Shaping a minibinder against a YCII-related protein from Mumia

A lone cysteine stands out in this site on a YCII-related domain-containing protein from Mumia, among helices, glycine-rich strands and loops bearing several charges. Facing it is a helical minibinder of 91 residues. Every structure and outcome here comes from computational prediction, not measurement, and real binding may differ.

Target sequence: MPRYLISFADGTMNLSPDELAQAAVDSHAVVEEAKKAGAWIFGGGIDSGVVSGVKVTTDGQSVALTDPGRRPPVGGFCVVKAASYEEACAWAAKIAAGCRCDQEVWELMPDDAM

Starting binder: SPIFSPPIAYYISQILREVVQLGDEELKKKAEDVRDAMQRLDIDKFLKSLEELVEALAEVKNPEIKEKAEEIRKKIKEFIEKLLELLKKEQ

Predicted complex (target, then binder):
Amino acid sequence: MPRYLISFADGTMNLSPDELAQAAVDSHAVVEEAKKAGAWIFGGGIDSGVVSGVKVTTDGQSVALTDPGRRPPVGGFCVVKAASYEEACAWAAKIAAGCRCDQEVWELMPDDAM
Amino acid sequence: SPIFSPPIAYYISQILREVVQLGDEELKKKAEDVRDAMQRLDIDKFLKSLEELVEALAEVKNPEIKEKAEEIRKKIKEFIEKLLELLKKEQ
């Protein structure tokens, strides 16, 4: 069954404190629904500031992510399995509504290590 | 539990970034305590570490960052209030 990455870019989830509790409840309910359907694989937020992201070079060196104009980092993501791209987008629509944040949907290539 | 849902996790992550950007080593260590509690999914430790960060922000004396530290402190206090309201609804 195909797997899909559903993600949002850092800087695109802009909730006020008053919106936070209901968005937390709504998004949690979508995650629980996906788990009950057997679609949820894993997901989480990306630490945006306490543990700095790094670039690891092909010779194994860690360097800072400081290039101007690079893509915004991923703010959060999940991986789901779905029978079709349309079904994955239906999950993404629920996640986007629950989080109040647009979601990108990408189909993952098969990987023997998975 | 909705406490570690993406909206809450992302919201506090953005605030902790602001703390680290103040450049104060003691405040950075307090932010790391919050991150560690989140990694363990430990709600009680999470709340305690947030309150300790609030106290540390209130004690900032450096005039270059004092106003920003107070702004961040108010954001965290409001965040704690919203978390406590959410936790009461789960009972």

The binder lays its first helix across the site, with its second and fourth helices in contact on either side. All mutations are in the binder. Each round is compared with the baseline, the best design up to that point.

1. What does K82→V do in the fourth helix, where the lysine rests on target P17 and D18 and forms a salt bridge with D18? The variant is predicted to bind more tightly and becomes the baseline. The valine lies against target L20 and A21, and binder E78 no longer sits close to the like charge of target D18. Nonpolar packing here is probably worth more than the ion pair.

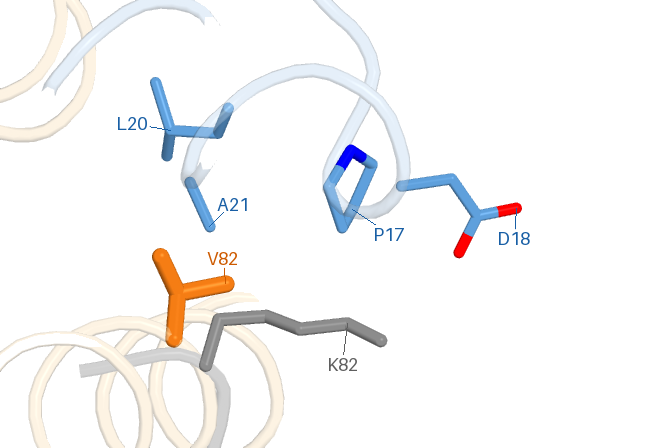
K82→V beside target P17, D18, L20 and A21, with the old side chain gray, the new one orange and target residues blue. The close-ups each come from a single predicted structure, whose polar contacts are dashed; some don't hold up in repeat predictions, and the text doesn't count them.

2. How about L16→Y with R17→H, when the leucine touches target V50 and the arginine pairs with target D10 while lying along S48 and G49? This scores below the baseline. The tyrosine still meets V50, but the histidine holds no lasting contact, and binder S13 and Q14 lose hydrogen bonds to target S48. A weaker hold on that loop may explain the decline.

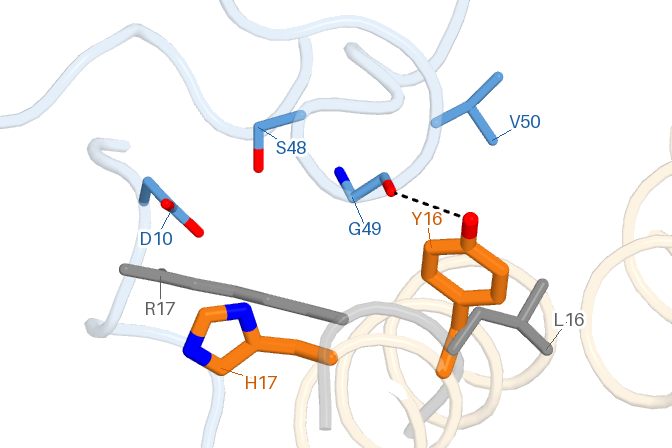
L16→Y and R17→H with target D10, S48, G49 and V50.

3. Binder S5 leans on target A24, and V20 on target V50, so what follows from S5→P and V20→Y? The calculation disfavors the pair. Both new residues keep those partners, but the binder's N-terminal tail loses contacts with target A24 and V25 and a hydrogen bond to H28. Proline may restrict the tail's path, though the tyrosine could also contribute.

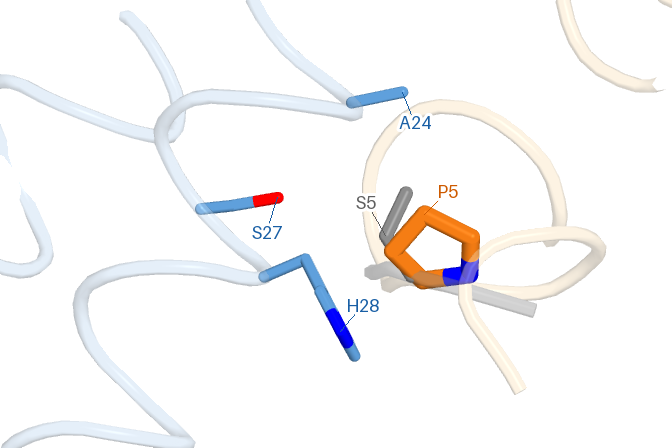
S5→P near target A24, S27 and H28.

4. Now take P7→Y and E32→G: the proline nestles among target M13, L15, A23, S27 and C99, while the glutamate grazes target V50. What happens? The result is a far poorer predicted binder. The tyrosine reaches target F8, V31 and I95, the glycine makes no stable contact, and the whole binder shifts, loosening its tail. The ring may be too large for the original fit, and glycine could also weaken the second helix.

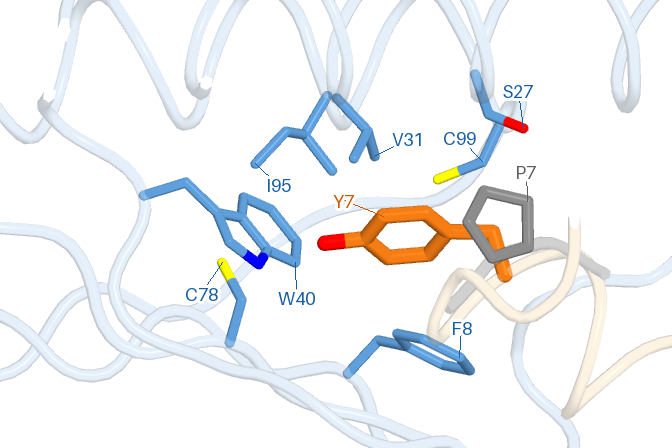
P7→Y among target F8, S27, V31, I95 and C99, with the old binder overlaid on the new pose.

5. What of Q14→N, L41→E and E59→K, of which only the glutamine has a steady partner, hydrogen-bonding to target S48? Together they score above the baseline, and all three are carried forward. The asparagine bonds to target R71. Binder R17 gives up its salt bridge with target D10 to bond with the G69 backbone and lie against R71, despite their like charges. This rearrangement may help, but the other two mutations, still out of contact, could matter through the binder's fold or charge.

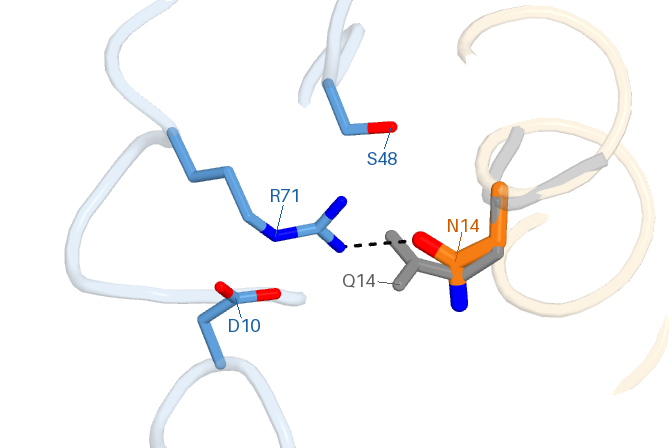
Q14→N with target D10, S48 and R71.

6. Where do P7→R, S13→H and E78→F lead, given that the proline sits by target M13 and C99, the serine hydrogen-bonds to target S48, and the glutamate touches target P17? By the model, this variant is much less likely to bind. The arginine bonds to the C99 backbone, the histidine turns to target I46 and D47, and the phenylalanine stays on P17. Placing a charge in a mostly nonpolar pocket and losing the serine's bonds are both plausible costs.

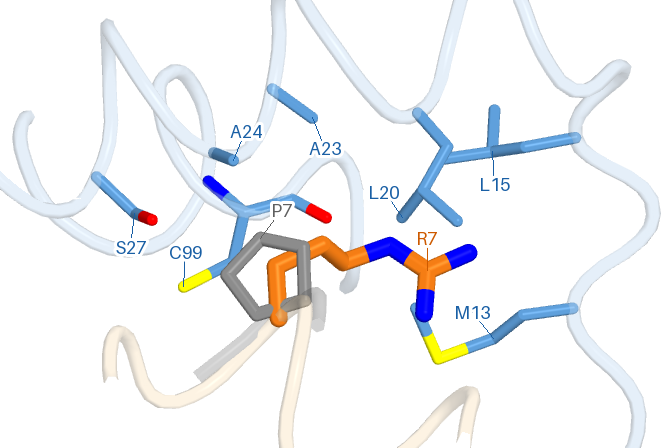
P7→R among target M13, L15, L20, A23 and C99.

7. Binder K89 only brushes target Q22 and V25, so what does K89→R change? The variant scores about level with the baseline, which stays. The arginine does hydrogen-bond to Q22, but at the rim of an interface such a bond probably just replaces one with water.

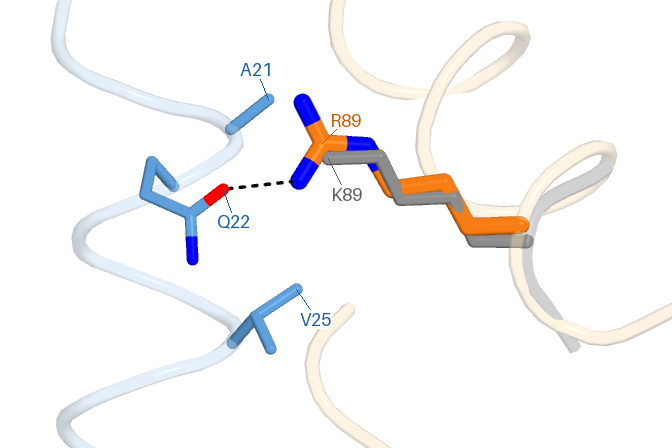
K89→R near target A21, Q22 and V25.

8. What if V20→L is joined by F79→R, where the valine meets target V50 and the phenylalanine covers target L20? The pair is predicted to bind much more weakly. The leucine keeps V50, and the arginine lies on target P17 and L20, while binder S13 and N14 lose bonds to target S48 and R71. A charged group seems a poor cover for that nonpolar patch, although the larger leucine may also disturb the loop contacts.

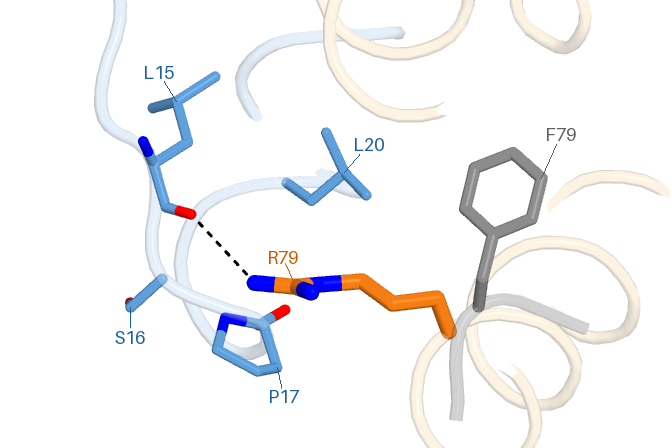
F79→R beside target L15, P17 and L20.

9. Consider P6→T, P7→F and R17→Y: both prolines touch target C99, P7 also meets M13 and L15, and the arginine lies along target S48, G49 and R71. How does the trio fare? It scores far below the baseline. The threonine touches target G44, the phenylalanine adds L20 and A24, and the tyrosine keeps most of the arginine's partners. Yet binder S13 loses backbone hydrogen bonds with target S48, perhaps because the added bulk unseats the helix.

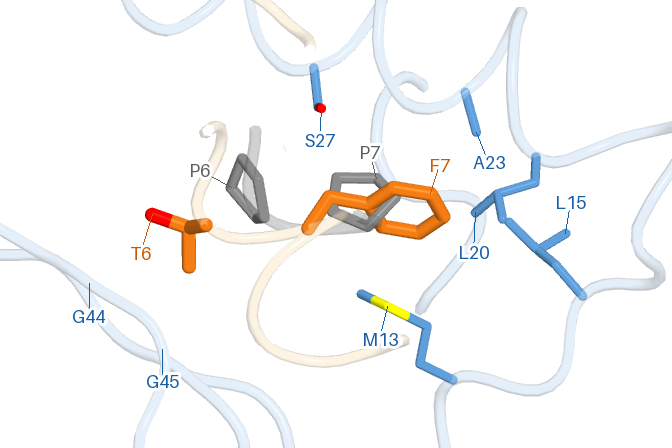
P6→T and P7→F with target M13, L15, L20, A23 and G44.

10. And what about P7→Y with N14→T and R17→L, replacing the proline by target C99, the asparagine bonded to R71 and the arginine bonded to the S48 and G69 backbones? The calculation strongly disfavors them. The tyrosine again reaches target V31 and I95, and again the binder shifts. The threonine merely skims target S48 and the leucine keeps only G49, so crowding at one end probably combines with lost hydrogen bonds at the other.

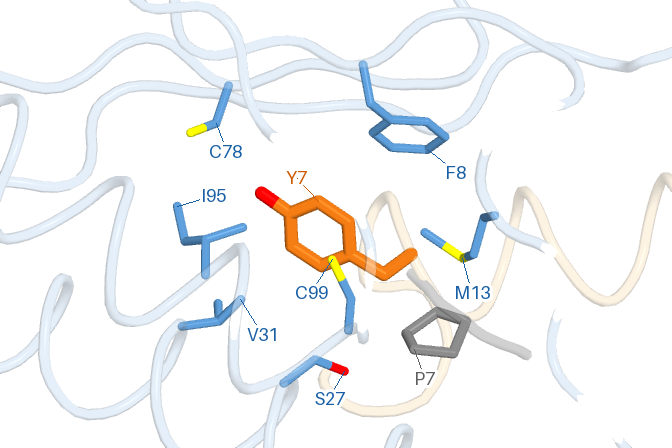
P7→Y among target F8, M13, S27, V31, I95 and C99.

11. What comes of P7→G and E85→S, which shrink the proline beside target M13 and L15 and a glutamate resting on target A21? The design is predicted to bind far more weakly. Both new residues make only glancing contact. Glycine presumably leaves the pocket underfilled and the helix floppier. Taken with the larger replacements, this suggests that proline's compact ring suits the space, though position 7 never changes alone.

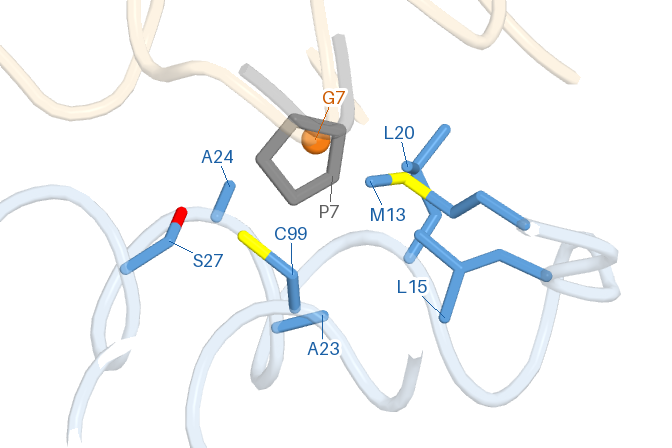
P7→G with target M13, L15, L20, S27 and C99.

12. Binder P6 touches target C99, while A9 has no steady partner, so what do P6→M and A9→M bring? They give a better predicted binder, and both enter the baseline. M6 spreads over target F8, G44, G45 and G76, whereas M9 stays out of contact. Glycines leave a strand's surface open, and a long, flexible side chain can plausibly fill that space. M9 might help by favoring a helix, so the credit belongs to the pair.

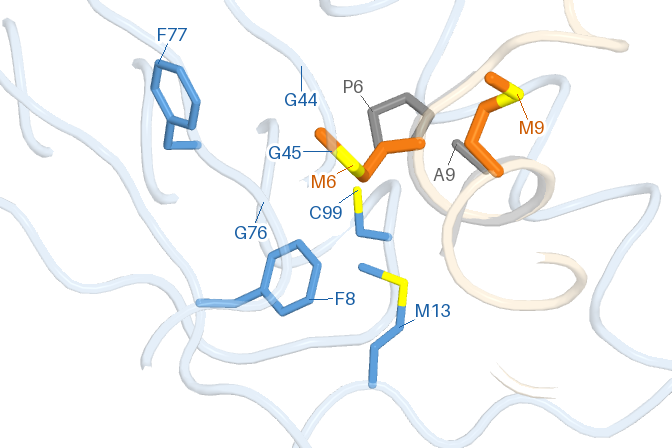
P6→M and A9→M with target F8, G44, G45, G76 and C99.

13. How does the design respond to F79→M and L86→A, where the phenylalanine lies on target L20 and the leucine spans target A21 and A24? It is less likely to bind, by the model. The methionine scarcely reaches L20, the alanine keeps only A21, and binder P7 and I8 lose some packing too. Thinner nonpolar cover over this target helix is the likely cause.

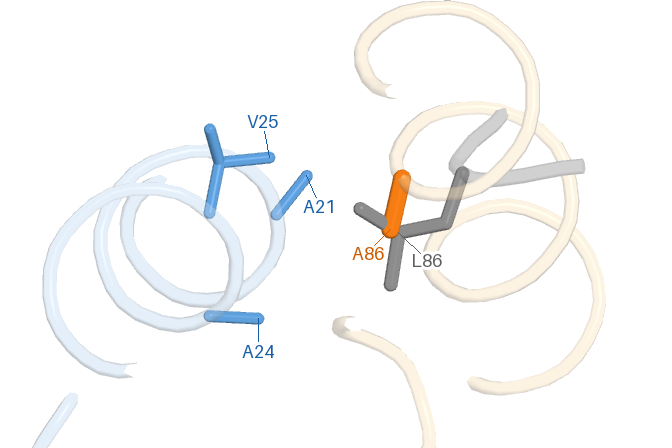
L86→A near target A21, A24 and V25.

14. What is the effect of P2→M with K89→R, when the proline rests on target A24, V25 and H28, and the lysine grazes Q22 and V25? Predicted binding is essentially unchanged, and neither mutation is kept. The methionine takes over the proline's partners, and the arginine bonds to Q22 and lies on V25. These edge positions seem to tolerate such swaps without profiting.

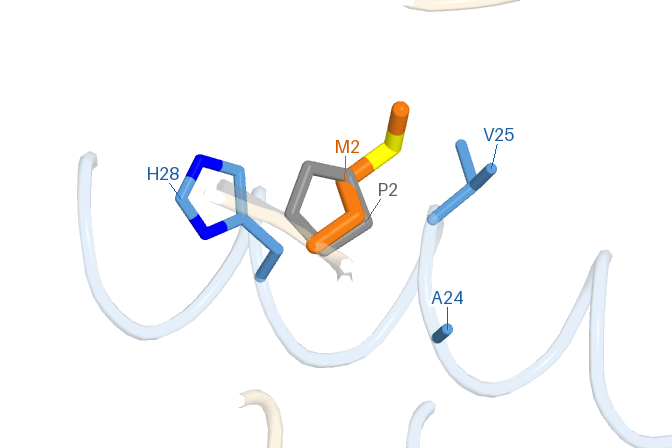
P2→M against target A24, V25 and H28.

15. What do V20→T, A31→P and L86→K do, given that the valine rests on target V50, the alanine just reaches it, and the leucine covers target A21 and A24? The calculation disfavors them by a wide margin. Neither threonine nor proline holds V50, and the lysine trades A24 for a hydrogen bond to target Q22. Nonpolar contact is lost on both flanks, and a proline within the second helix may distort it as well.

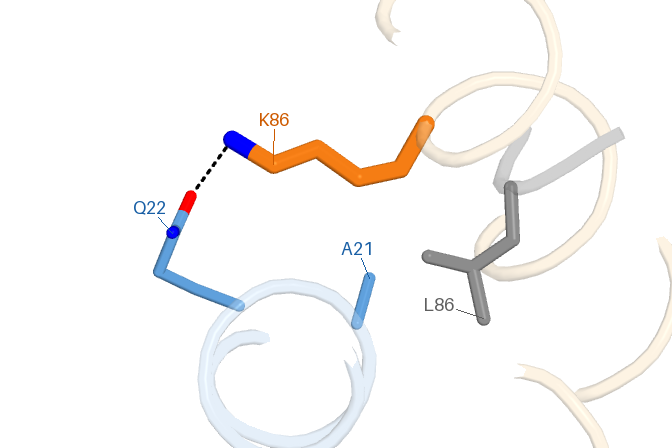
L86→K by target A21 and Q22, with the old binder overlaid on the new pose.

16. Binder S1 is barely in reach of target H28, while Y10 lies on target F8, M13 and G75 and hydrogen-bonds to D10 and the G11 backbone. Where do S1→G and Y10→L leave things? They score below the baseline. The glycine still skims H28, and the leucine keeps F8 and M13 but loses G75 and the hydrogen bonds. Tyrosine's pairing of a ring with a polar tip probably suits this spot better.

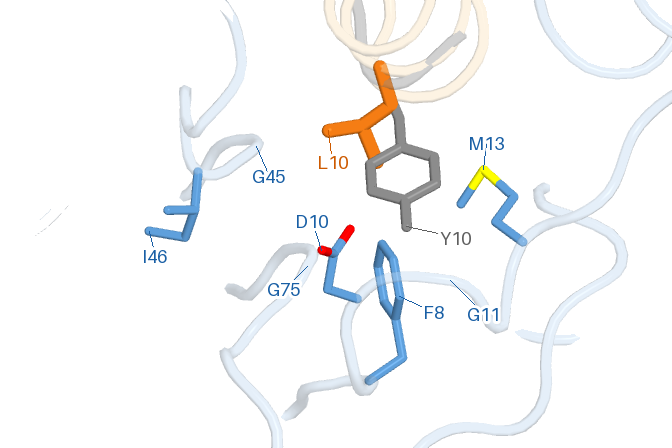
Y10→L with target F8, D10, G11, M13 and G75.

17. What happens under Y10→S and N14→Y, which replace that same tyrosine on target F8 and M13 and the asparagine bonded to target R71? The variant is a poorer predicted binder. The new tyrosine picks up the bonds to target D10 and G11, but the serine hardly reaches F8 and M13, and binder R17 leaves target G69 and R71. Restoring the hydrogen bonds apparently does not make up for what is lost.

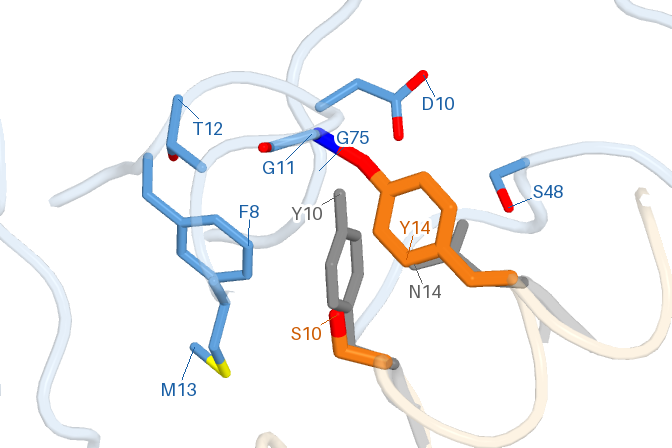
Y10→S and N14→Y with target F8, D10, G11 and M13.

18. How do I8→R and L86→I fare, where the isoleucine touches target L20 and A24, and the leucine A21 and A24? Together they are predicted to bind much more weakly. The arginine keeps only A24, I86 has no stable contact, and binder P7 slips off target M13 and L15. Charge may be unwelcome at position 8, and isoleucine's earlier branching may deny it leucine's reach.

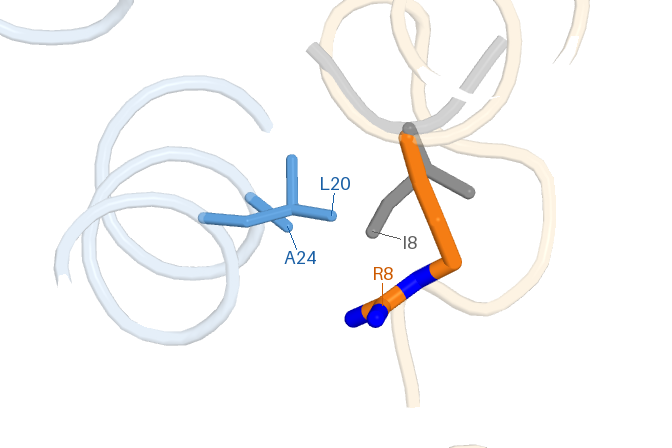
I8→R beside target L20 and A24.

The best design is the baseline from round 12, carrying P6→M, A9→M, Q14→N, L41→E, E59→K and K82→V. It scores far above the starting binder, and the model is confident of its interface.

Final binder: SPIFSMPIMYYISNILREVVQLGDEELKKKAEDVRDAMQREDIDKFLKSLEELVEALAKVKNPEIKEKAEEIRKKIKEFIEVLLELLKKEQ

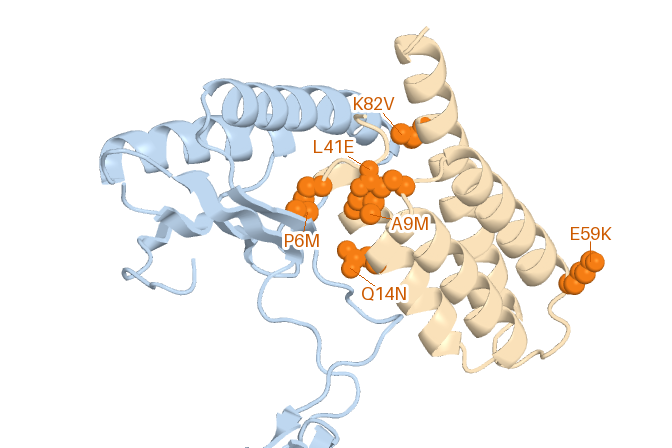
The final complex, with the target pale blue, the binder pale orange and side chains that differ from the start as orange spheres.

So what does this target want? Most mutations come in groups, so preferences at single positions are largely inferred. In the first helix, the predictions favor a long nonpolar side chain at binder position 6, over target F8 and the strand glycines, and a compact proline at 7, beside target M13 and C99. They favor tyrosine at 10, which both packs and hydrogen-bonds. Further along, binder S13, N14 and R17 supply polar contacts to target S48, G69 and R71, while binder L16, V20 and R35 cover target V50.

The target helix bearing L20, A21 and A24 appears to want a nonpolar partner, provided by binder I8, F79, V82 and L86. Valine in place of lysine at 82 is the one predicted gain traced to a single mutation.

The predictions argue against bulky residues or glycine at position 7, charges at 7, 8, 79 and 86, and replacements that thin the packing at 10, 79 or 86. Nor do they reward polar contacts for their own sake: a new hydrogen bond at the rim changes little, and two of the favored steps give up a salt bridge.